# A minibinder against an Xre/MbcA/ParS-like antitoxin domain

Picture a leucine on a helix, flanked by an arginine and a valine, with a tryptophan just beyond. It belongs to our target, an antitoxin Xre/MbcA/ParS-like toxin-binding domain-containing protein from Mycobacteriales.

The target sequence: MRDKGGRVAADDPLSAHRMKLLGEAFTQTQLAKLVGVSPSQTSRWTSGEERPSPSAAPALIDLEHVYARARLVWGSETARIWMESSNAFLAGARPLDVLRTEGPGRVLEALDAEMWGGAA

The 82-residue starting binder: SERERRRRLEELRRIIFRVLRELEREMRRKGLSKREQYYFLRDFFRAVGILFSMFEEGEEISFDEAEAFLEEHVEAVRRARR

Folding the sequences together gives this model.
Amino acid sequence: MRDKGGRVAADDPLSAHRMKLLGEAFTQTQLAKLVGVSPSQTSRWTSGEERPSPSAAPALIDLEHVYARARLVWGSETARIWMESSNAFLAGARPLDVLRTEGPGRVLEALDAEMWGGAA
Amino acid sequence: SERERRRRLEELRRIIFRVLRELEREMRRKGLSKREQYYFLRDFFRAVGILFSMFEEGEEISFDEAEAFLEEHVEAVRRARR
């Protein structure tokens, strides 16, 4: 039975690439706020000095999921801008903030609306 | 080399979309709930994000290996109970 993040984090050699990507796309303050830890700790994760804790992994996986979808639609630069920008589908909230406070569900719906509305 | 990089990126996107469509078909065929579909898609797009990160870093990507890496997610759906 697959555990929700600890096993993947411990045995996933590609976890370092994920954290490096997130650190290049988002500030340490943004990552720290998302997962509820210090920017010093997220800095160690994105530098590869240590792996994310099991308690932080779900939020980071959710962020990567949403960002990867956005990157598939628009490419990396536009995806970052979309994540940080006020969004009408989200009642003016920023996708990154909604991800933090509500989880990925509404953010993914907003992405689907962009795809169906011909945004790409 | 810019033309070559664009060509390789487009090939990677083609592979990702092809496997994504297969994943969606299998989830539909299995009648998975929205919650079950979310977890399969989350895992799939985690893998997609890794591939994009490798590509942007200039790492060499075997397209056959990338496809196999992504196809394991389709196999996971095929093995799901339901």
């Amino acid at each position: 039975m697959r555990d929700k993040g600890g096993r993947v984090a411990a045995d996933d050699p590609l976890s370092a690439h994920r954290m490096k990507l997130l650190g290049e796309a988002f500030t340490q303050t943004q990552l720290a706020k998302l997962v509820g830890v210090s920017p010093s700790q997220t800095s160690r994760w994105t530098s590869g000095e240590e792996r994310p804790s099991p308690s932080a992994a779900p939020a980071l996986i959710d962020l990567e999921h949403v960002y990867a979808r956005a990157r598939l639609v628009w490419g990396s630069e536009t995806a970052r801008i979309w994540m940080e920008s006020s969004n009408a589908f989200l009642a003016g909230a920023r996708p990154l903030d909604v991800l933090r406070t509500e989880g990925p569900g509404r953010v993914l719906e907003a992405l689907d609306a962009e795809m169906w509305g011909g945004a790409a | 080399s810019e033309r070559e990089r664009r060509r390789r990126l487009e090939e990677l996107r083609r592979i990702i979309f092809r496997v994504l469509r297969e994943l969606e078909r299998e989830m539909r065929r299995k009648g998975l709930s929205k919650r079950e579909q979310y977890y399969f898609l989350r895992d799939f797009f985690r893998a997609v994000g890794i591939l994009f990160s490798m590509f942007e870093e200039g790492e060499e990507i075997s397209f056959d290996e990338a496809e196999a890496f992504l196809e394991e997610h389709v196999e996971a759906v095929r093995r799901a109970r339901r």

All structures and binding effects here were computed, not measured, and may be mistaken. We compared each variant with the parent sequence, meaning the best design up to that point. At the outset, that parent had no reliable position on the target.

## The binder's second helix

We began with R42L/S53K, at two residues with no known partners. Relative to the parent sequence, these edits weakened the predicted association. The variant found no convincing pose either, so contacts could not tell us why.

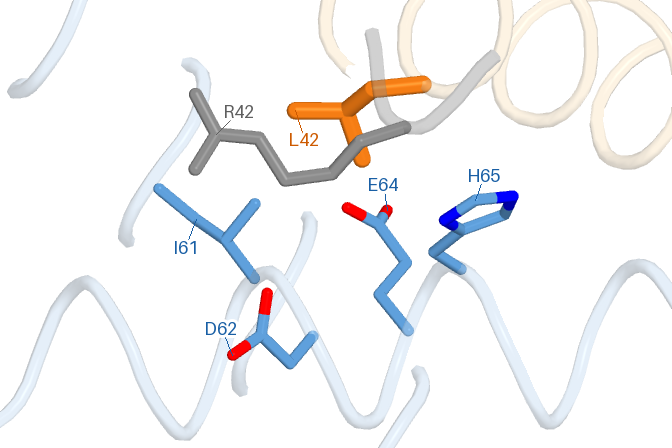
R42L near target Ile61, Asp62, Glu64 and His65, with the old side chain gray, the new one orange and target residues blue. In every panel, a dashed line is a polar contact in that particular model; the discussion ignores those that don't recur across predictions.

D43W/F45S exchanged an acid for a large ring and a ring for a small hydroxyl, again without contacts to go on. Its predicted binding trailed the parent's. Placement stayed uncertain, though losing the phenylalanine may have removed useful hydrophobic surface.

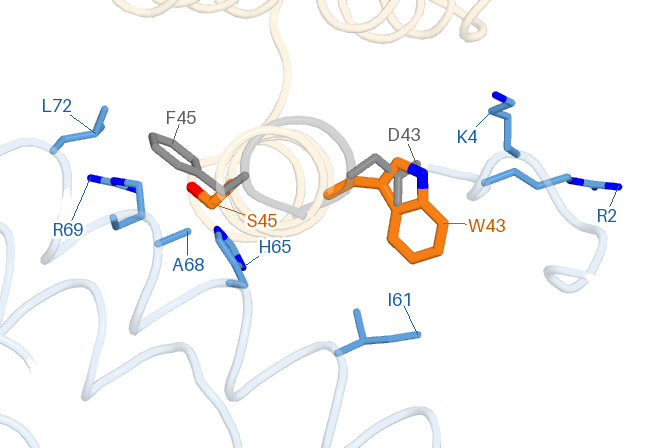
D43W/F45S with target residues including Ile61, His65, Arg69 and Leu72.

R42E/V48A reversed a charge and trimmed a valine, neither yet placed against the target. The computed binding outlook was likely negative. No dependable complex emerged to explain it.

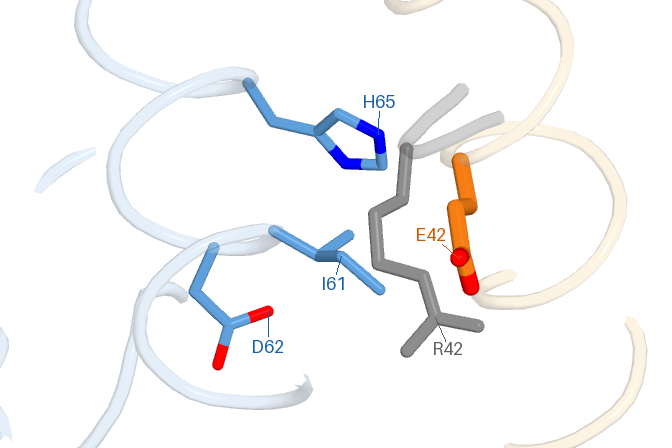
R42E near target Ile61, Asp62 and His65.

F45L/V48L put leucine at two of those unplaced positions. In this model, it appeared to leave the binder worse at binding. The pose remained unresolved, so simply keeping both side chains hydrophobic was apparently insufficient.

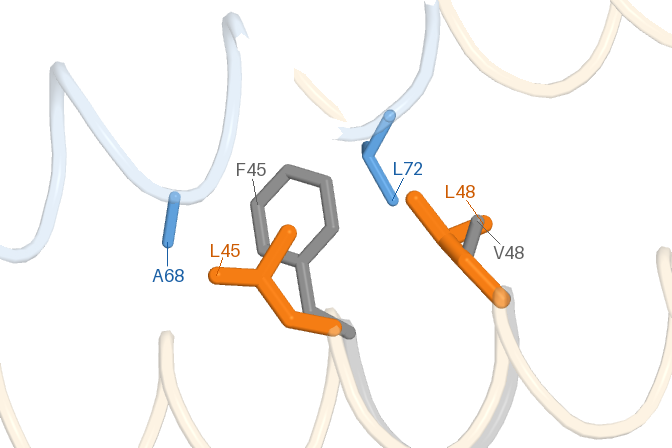
F45L/V48L near target Ala68 and Leu72, with the parent overlaid on the variant.

F17Y/F45W/R46Y changed three residues without established contacts, one in the first helix. Predicted binding afterward was about the same, and we kept the parent. Yet now we could see an interface. Binder Tyr17 lay against target Leu72, while binder Trp45 hydrogen-bonded to His65 and touched Ala68, Arg69 and Leu72. Binder Tyr46 met Leu14 and Arg18 and hydrogen-bonded to His17. Plausible contacts alone did not guarantee a gain.

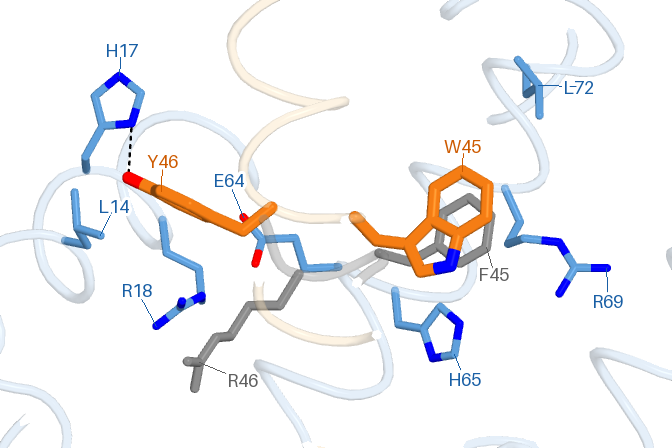
F45W/R46Y with target residues including His17, Arg18, His65 and Leu72.

I50F/E57I enlarged one hydrophobic residue and replaced an acid, both still without defined partners. The predicted interface was far better than the parent's, and this variant became the parent sequence. Binder Phe50 rested on target Leu14 and His17, and binder Ile57 on Lys20. Added nonpolar surface probably helped seat the helix, although we could not divide the credit.

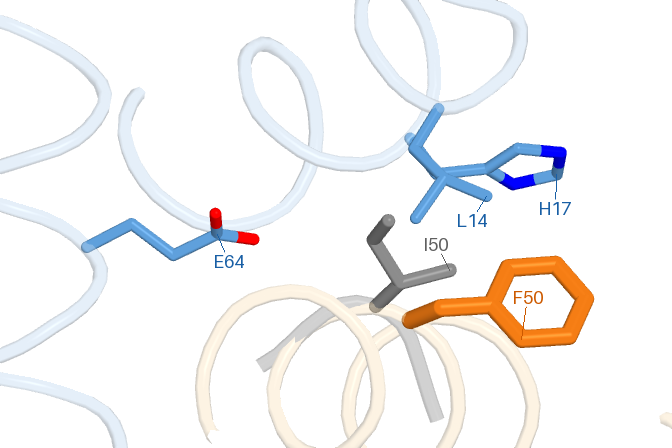
I50F near target Leu14, His17 and Glu64.

## Facing target Leu72 and the helix before it

F17Y/G49A altered binder Phe17, which lay on target Leu72 and Trp116, and Gly49, which grazed Leu21, Glu64 and Ala68. Relative to the new parent, the pair greatly weakened the predicted association. The defined pose vanished. Perhaps this arrangement had little room for an extra hydroxyl or methyl.

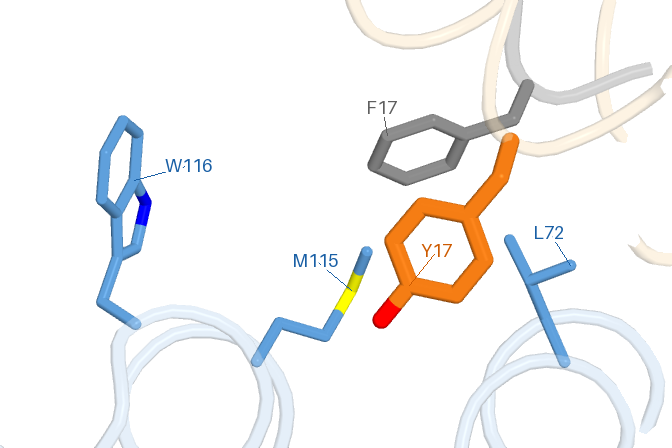
F17Y near target Leu72, Met115 and Trp116.

E24R/R42H/G49E changed that same glycine, along with binder Glu24, which had no lasting partner, and Arg42, which leaned on target Ile61 and His65. Its predicted binding fell far behind the parent's. No reliable pose survived. A glutamate beside target Glu64 could bring both crowding and repulsion, but it was one edit of three.

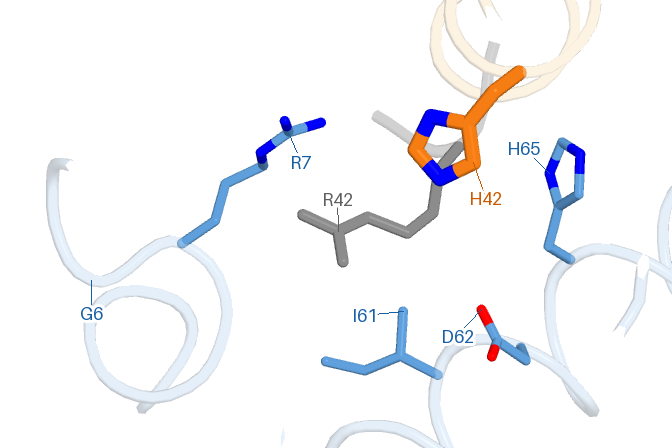
R42H with target residues including Ile61, Asp62 and His65.

I16A/F17Y changed two binder neighbors that both touched target Leu72, with Phe17 also reaching Trp116. The computed outlook was strongly negative. The binder again lost its placement, possibly because two supports on one leucine were disturbed together.

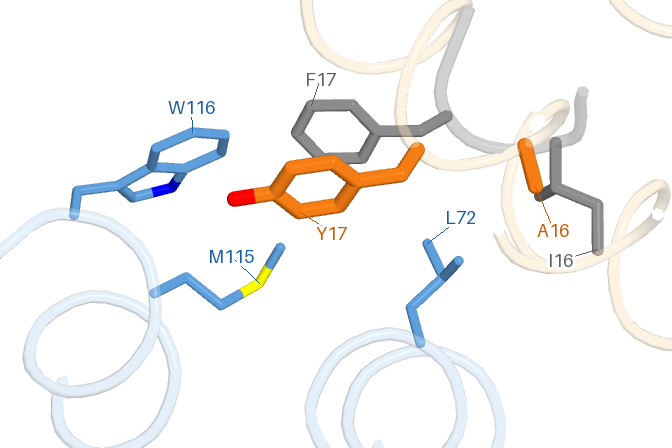
I16A/F17Y near target Leu72, Met115 and Trp116.

## Around the target's N-terminal loop and Glu64

In Y39N/R46H, the original binder Tyr39 had rested on target Gly6 and hydrogen-bonded to its backbone. Binder Arg46 had formed a salt bridge with Asp12 and touched Ile61, while sitting near the like-charged Arg18. In this model, the edits left the binder far worse at binding. Asn39 held no consistent contact, and binder Phe17 lost Trp116. His46 did meet target Leu14 and Glu64 and hydrogen-bond to Arg18, but that apparently could not offset the losses.

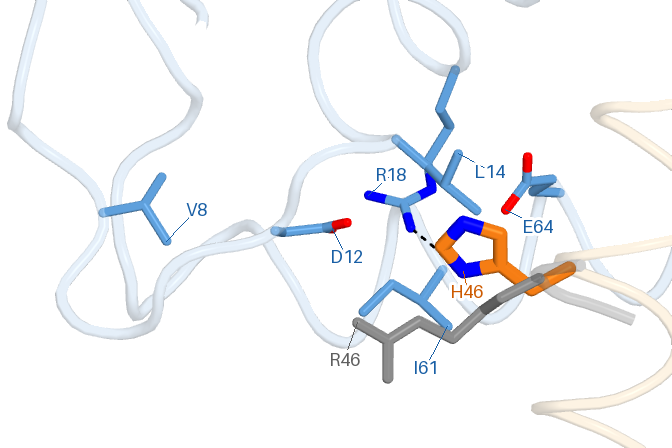
R46H with target residues including Asp12, Leu14, Arg18 and Glu64.

V48A/G49A shortened binder Val48, which sat on target Ala68, and added a methyl to the lightly touching Gly49. Predicted binding afterward was much weaker. With no trustworthy pose, we could only suspect a disturbed fit around Ala68.

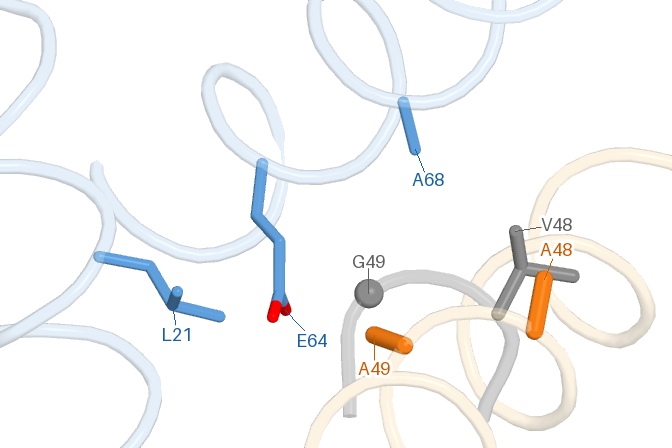
V48A/G49A near target Leu21, Glu64 and Ala68.

F17Y/R46H/G49A combined three edits we had already seen. They replaced the binder's phenylalanine on target Leu72 and Trp116, its arginine paired with Asp12, and its glycine near Glu64. The predicted interface was better than the parent's, and all three were carried forward.

The pose shifted. Binder Tyr17 now touched target Leu72 and Met115, and binder Ala49 rested on Glu64. Binder His46 nestled among Leu14, His17, Arg18 and Glu64, hydrogen-bonding to His17 and Glu64. Elsewhere, binder Ser53 gained a hydrogen bond to target Glu24, although Tyr38 lost its packing partners and Arg42 approached target Arg18.

Notice that only R46H separated this variant from F17Y/G49A, so the histidine made the difference in that background. Compact and usually neutral, it probably suited this mixed-charge patch and allowed a pose that accommodated the other two edits. Its earlier pairing with Y39N showed that it was no universal remedy.

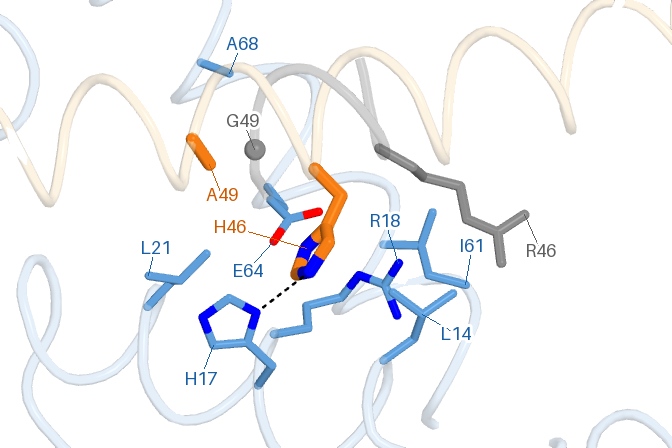
R46H/G49A with target residues including Leu14, His17, Arg18 and Glu64.

A49P/F50L replaced binder Ala49, on target Glu64, and Phe50, now on His17 and Leu21. Relative to the parent sequence, it sharply weakened the predicted association. Pro49 touched Leu21, Glu64 and Ala68, but Leu50 kept only His17. Binder His46 lost its hydrogen bond to His17, and binder Arg13 and Tyr17 each lost an interaction with Leu72. Proline lacks the amide hydrogen a helix needs, so distortion may have compounded the loss of the ring.

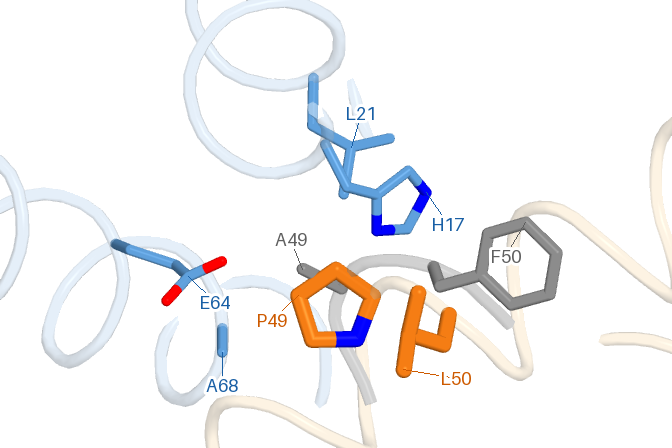
A49P/F50L near target His17, Leu21, Glu64 and Ala68.

## From target Arg71 toward the C-terminus

R13Q/L41F/R42F changed binder Arg13, which lay on target Leu72 and hydrogen-bonded to the backbone of Arg71, Leu72 and Trp74. Binder Leu41 had no regular partner, and Arg42 touched Ile61 near Arg18. The variant's predicted binding trailed the parent's by a wide margin. In a different pose, Gln13 only brushed Arg71 and Leu72, Phe41 remained unengaged, and Phe42 met His65 and Leu108. Arginine suits the exposed carbonyls at a helix end, and losing those bonds may have been costly.

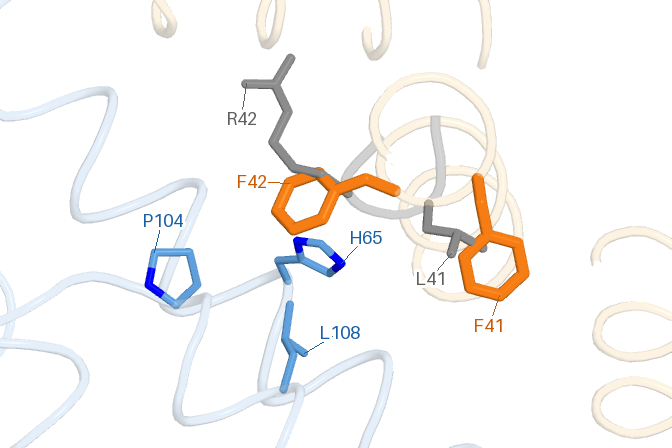
L41F/R42F near target His65, Pro104 and Leu108, with the parent overlaid on the variant.

Y17F/E24R removed the hydroxyl from binder Tyr17, on target Leu72 and Met115, and reversed the charge of binder Glu24, which skimmed Arg69. The computed outlook was decidedly negative. Phe17 kept both partners, while Arg24 formed a salt bridge with target Asp112 and touched Trp116. But the pose shifted, and binder Arg13 lost two backbone hydrogen bonds. The new attraction may have drawn the binder out of a better arrangement.

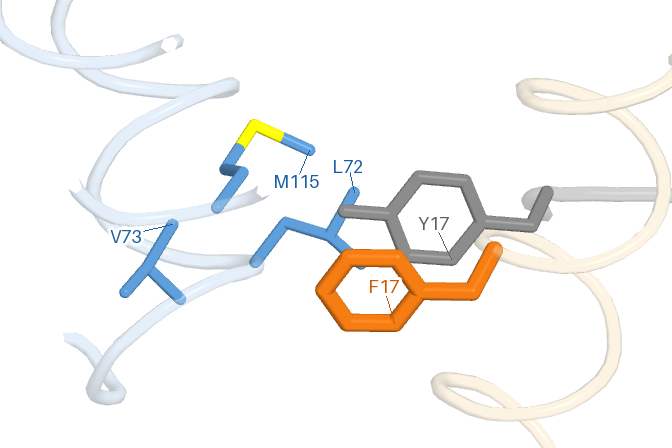
Y17F near target Leu72, Val73 and Met115.

I16A/F52L reduced two binder side chains touching target Leu72, with Phe52 also touching Arg71. In this model, it appeared to leave the binder better at binding, and it became the parent sequence. Both smaller residues kept their partners. Binder Val48 reached Leu72, Ser53 gained a hydrogen bond to Arg71, and Tyr38 met Ala10.

Less bulk may have let the helices settle around the leucine, something I16A had not achieved with its earlier partner and parent. Binder Phe45 lost Ala68, and Arg13 again lost its bonds to Arg71 and Trp74, so those particular bonds were evidently dispensable.

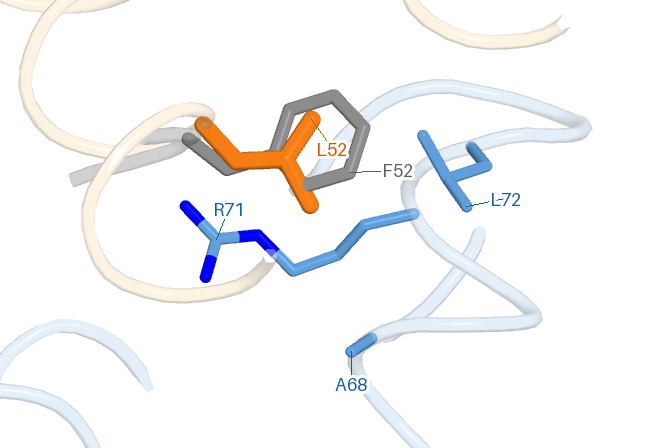
F52L near target Ala68, Arg71 and Leu72.

## The polar edges

Y39D/R42Y replaced two binder residues that hydrogen-bonded to the backbone of target Asp11. Tyr39 also lay on Ala10, and Arg42 on Ile61, near Arg18. Predicted binding after these edits was much weaker. No credible pose remained. Plausibly, the binder lost its hold on the loop while presenting an acid to target Asp11 and Asp12.

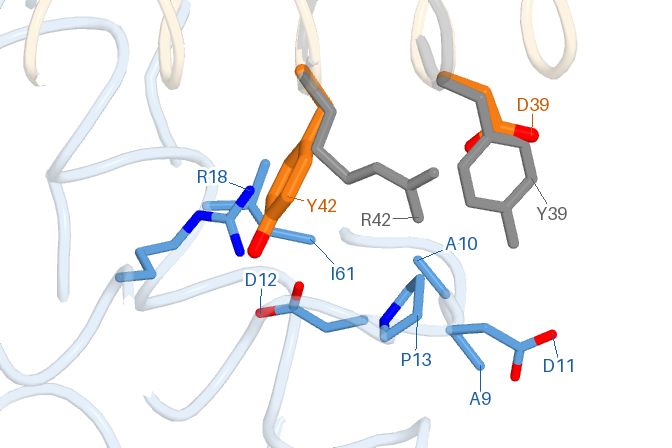
Y39D/R42Y with target residues including Ala10, Asp11, Asp12 and Ile61, the variant overlaid on the parent's pose.

R13I/S53Q/E56T changed three polar binder residues. Arg13 had touched target Leu72 and bonded to the Val73 backbone, and Ser53 had hydrogen-bonded to Glu24 and Arg71. Glu56 had made a salt bridge with Arg71 and a hydrogen bond to Ser76. The predicted interface was far worse than the parent's. The binder adopted another pose, with Ile13 still on Leu72 but Gln53 and Thr56 making only glancing contacts around target Glu24. Dismantling that polar network was the likely cause.

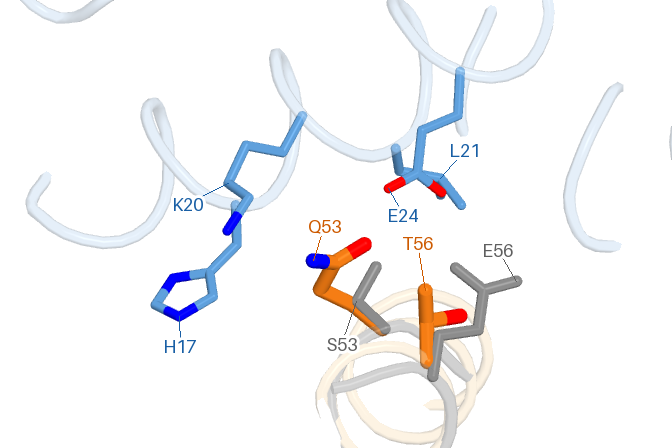
S53Q/E56T near target His17, Lys20, Leu21 and Glu24, with the parent overlaid on the variant.

## What this target wants

The best design overall carried I16A/F17Y/R46H/G49A/I50F/F52L/E57I. It had a confidently modeled interface and far better predicted binding than the starting binder.

Its sequence: SERERRRRLEELRRIAYRVLRELEREMRRKGLSKREQYYFLRDFFHAVAFLLSMFEIGEEISFDEAEAFLEEHVEAVRRARR

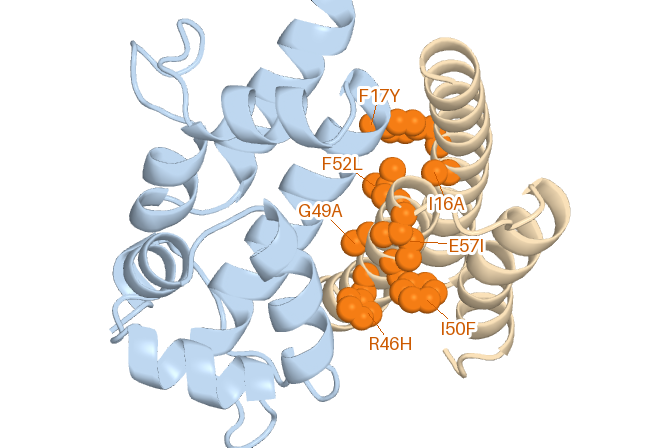
The final complex, with the target pale blue, the binder pale orange and side chains that differ from the start as orange spheres.

The predictions favored surrounding our opening leucine, target Leu72, with binder Leu12, Arg13, Ala16, Tyr17, Val48 and Leu52, keeping positions 16 and 52 modest in size. Along the binder's second helix, they favored Phe45 against target His65 and Arg69, a hydrogen-bonding histidine at 46 between His17 and Glu64, a small alanine at 49, and an aromatic ring at 50 against His17.

At the edges, they favored polar side chains with suitable reach. Binder Arg13 bonded to the target backbone, Tyr39 and Arg42 held the Asp11 backbone, and Ser53 and Glu56 engaged Arg71.

They argued against proline or glutamate at 49, an acid at 39, replacing Arg42, and stripping the polar network around target Arg71. Every variant combined edits, however, so these preferences applied to side chains in context: edits that failed in one combination improved predicted binding in another.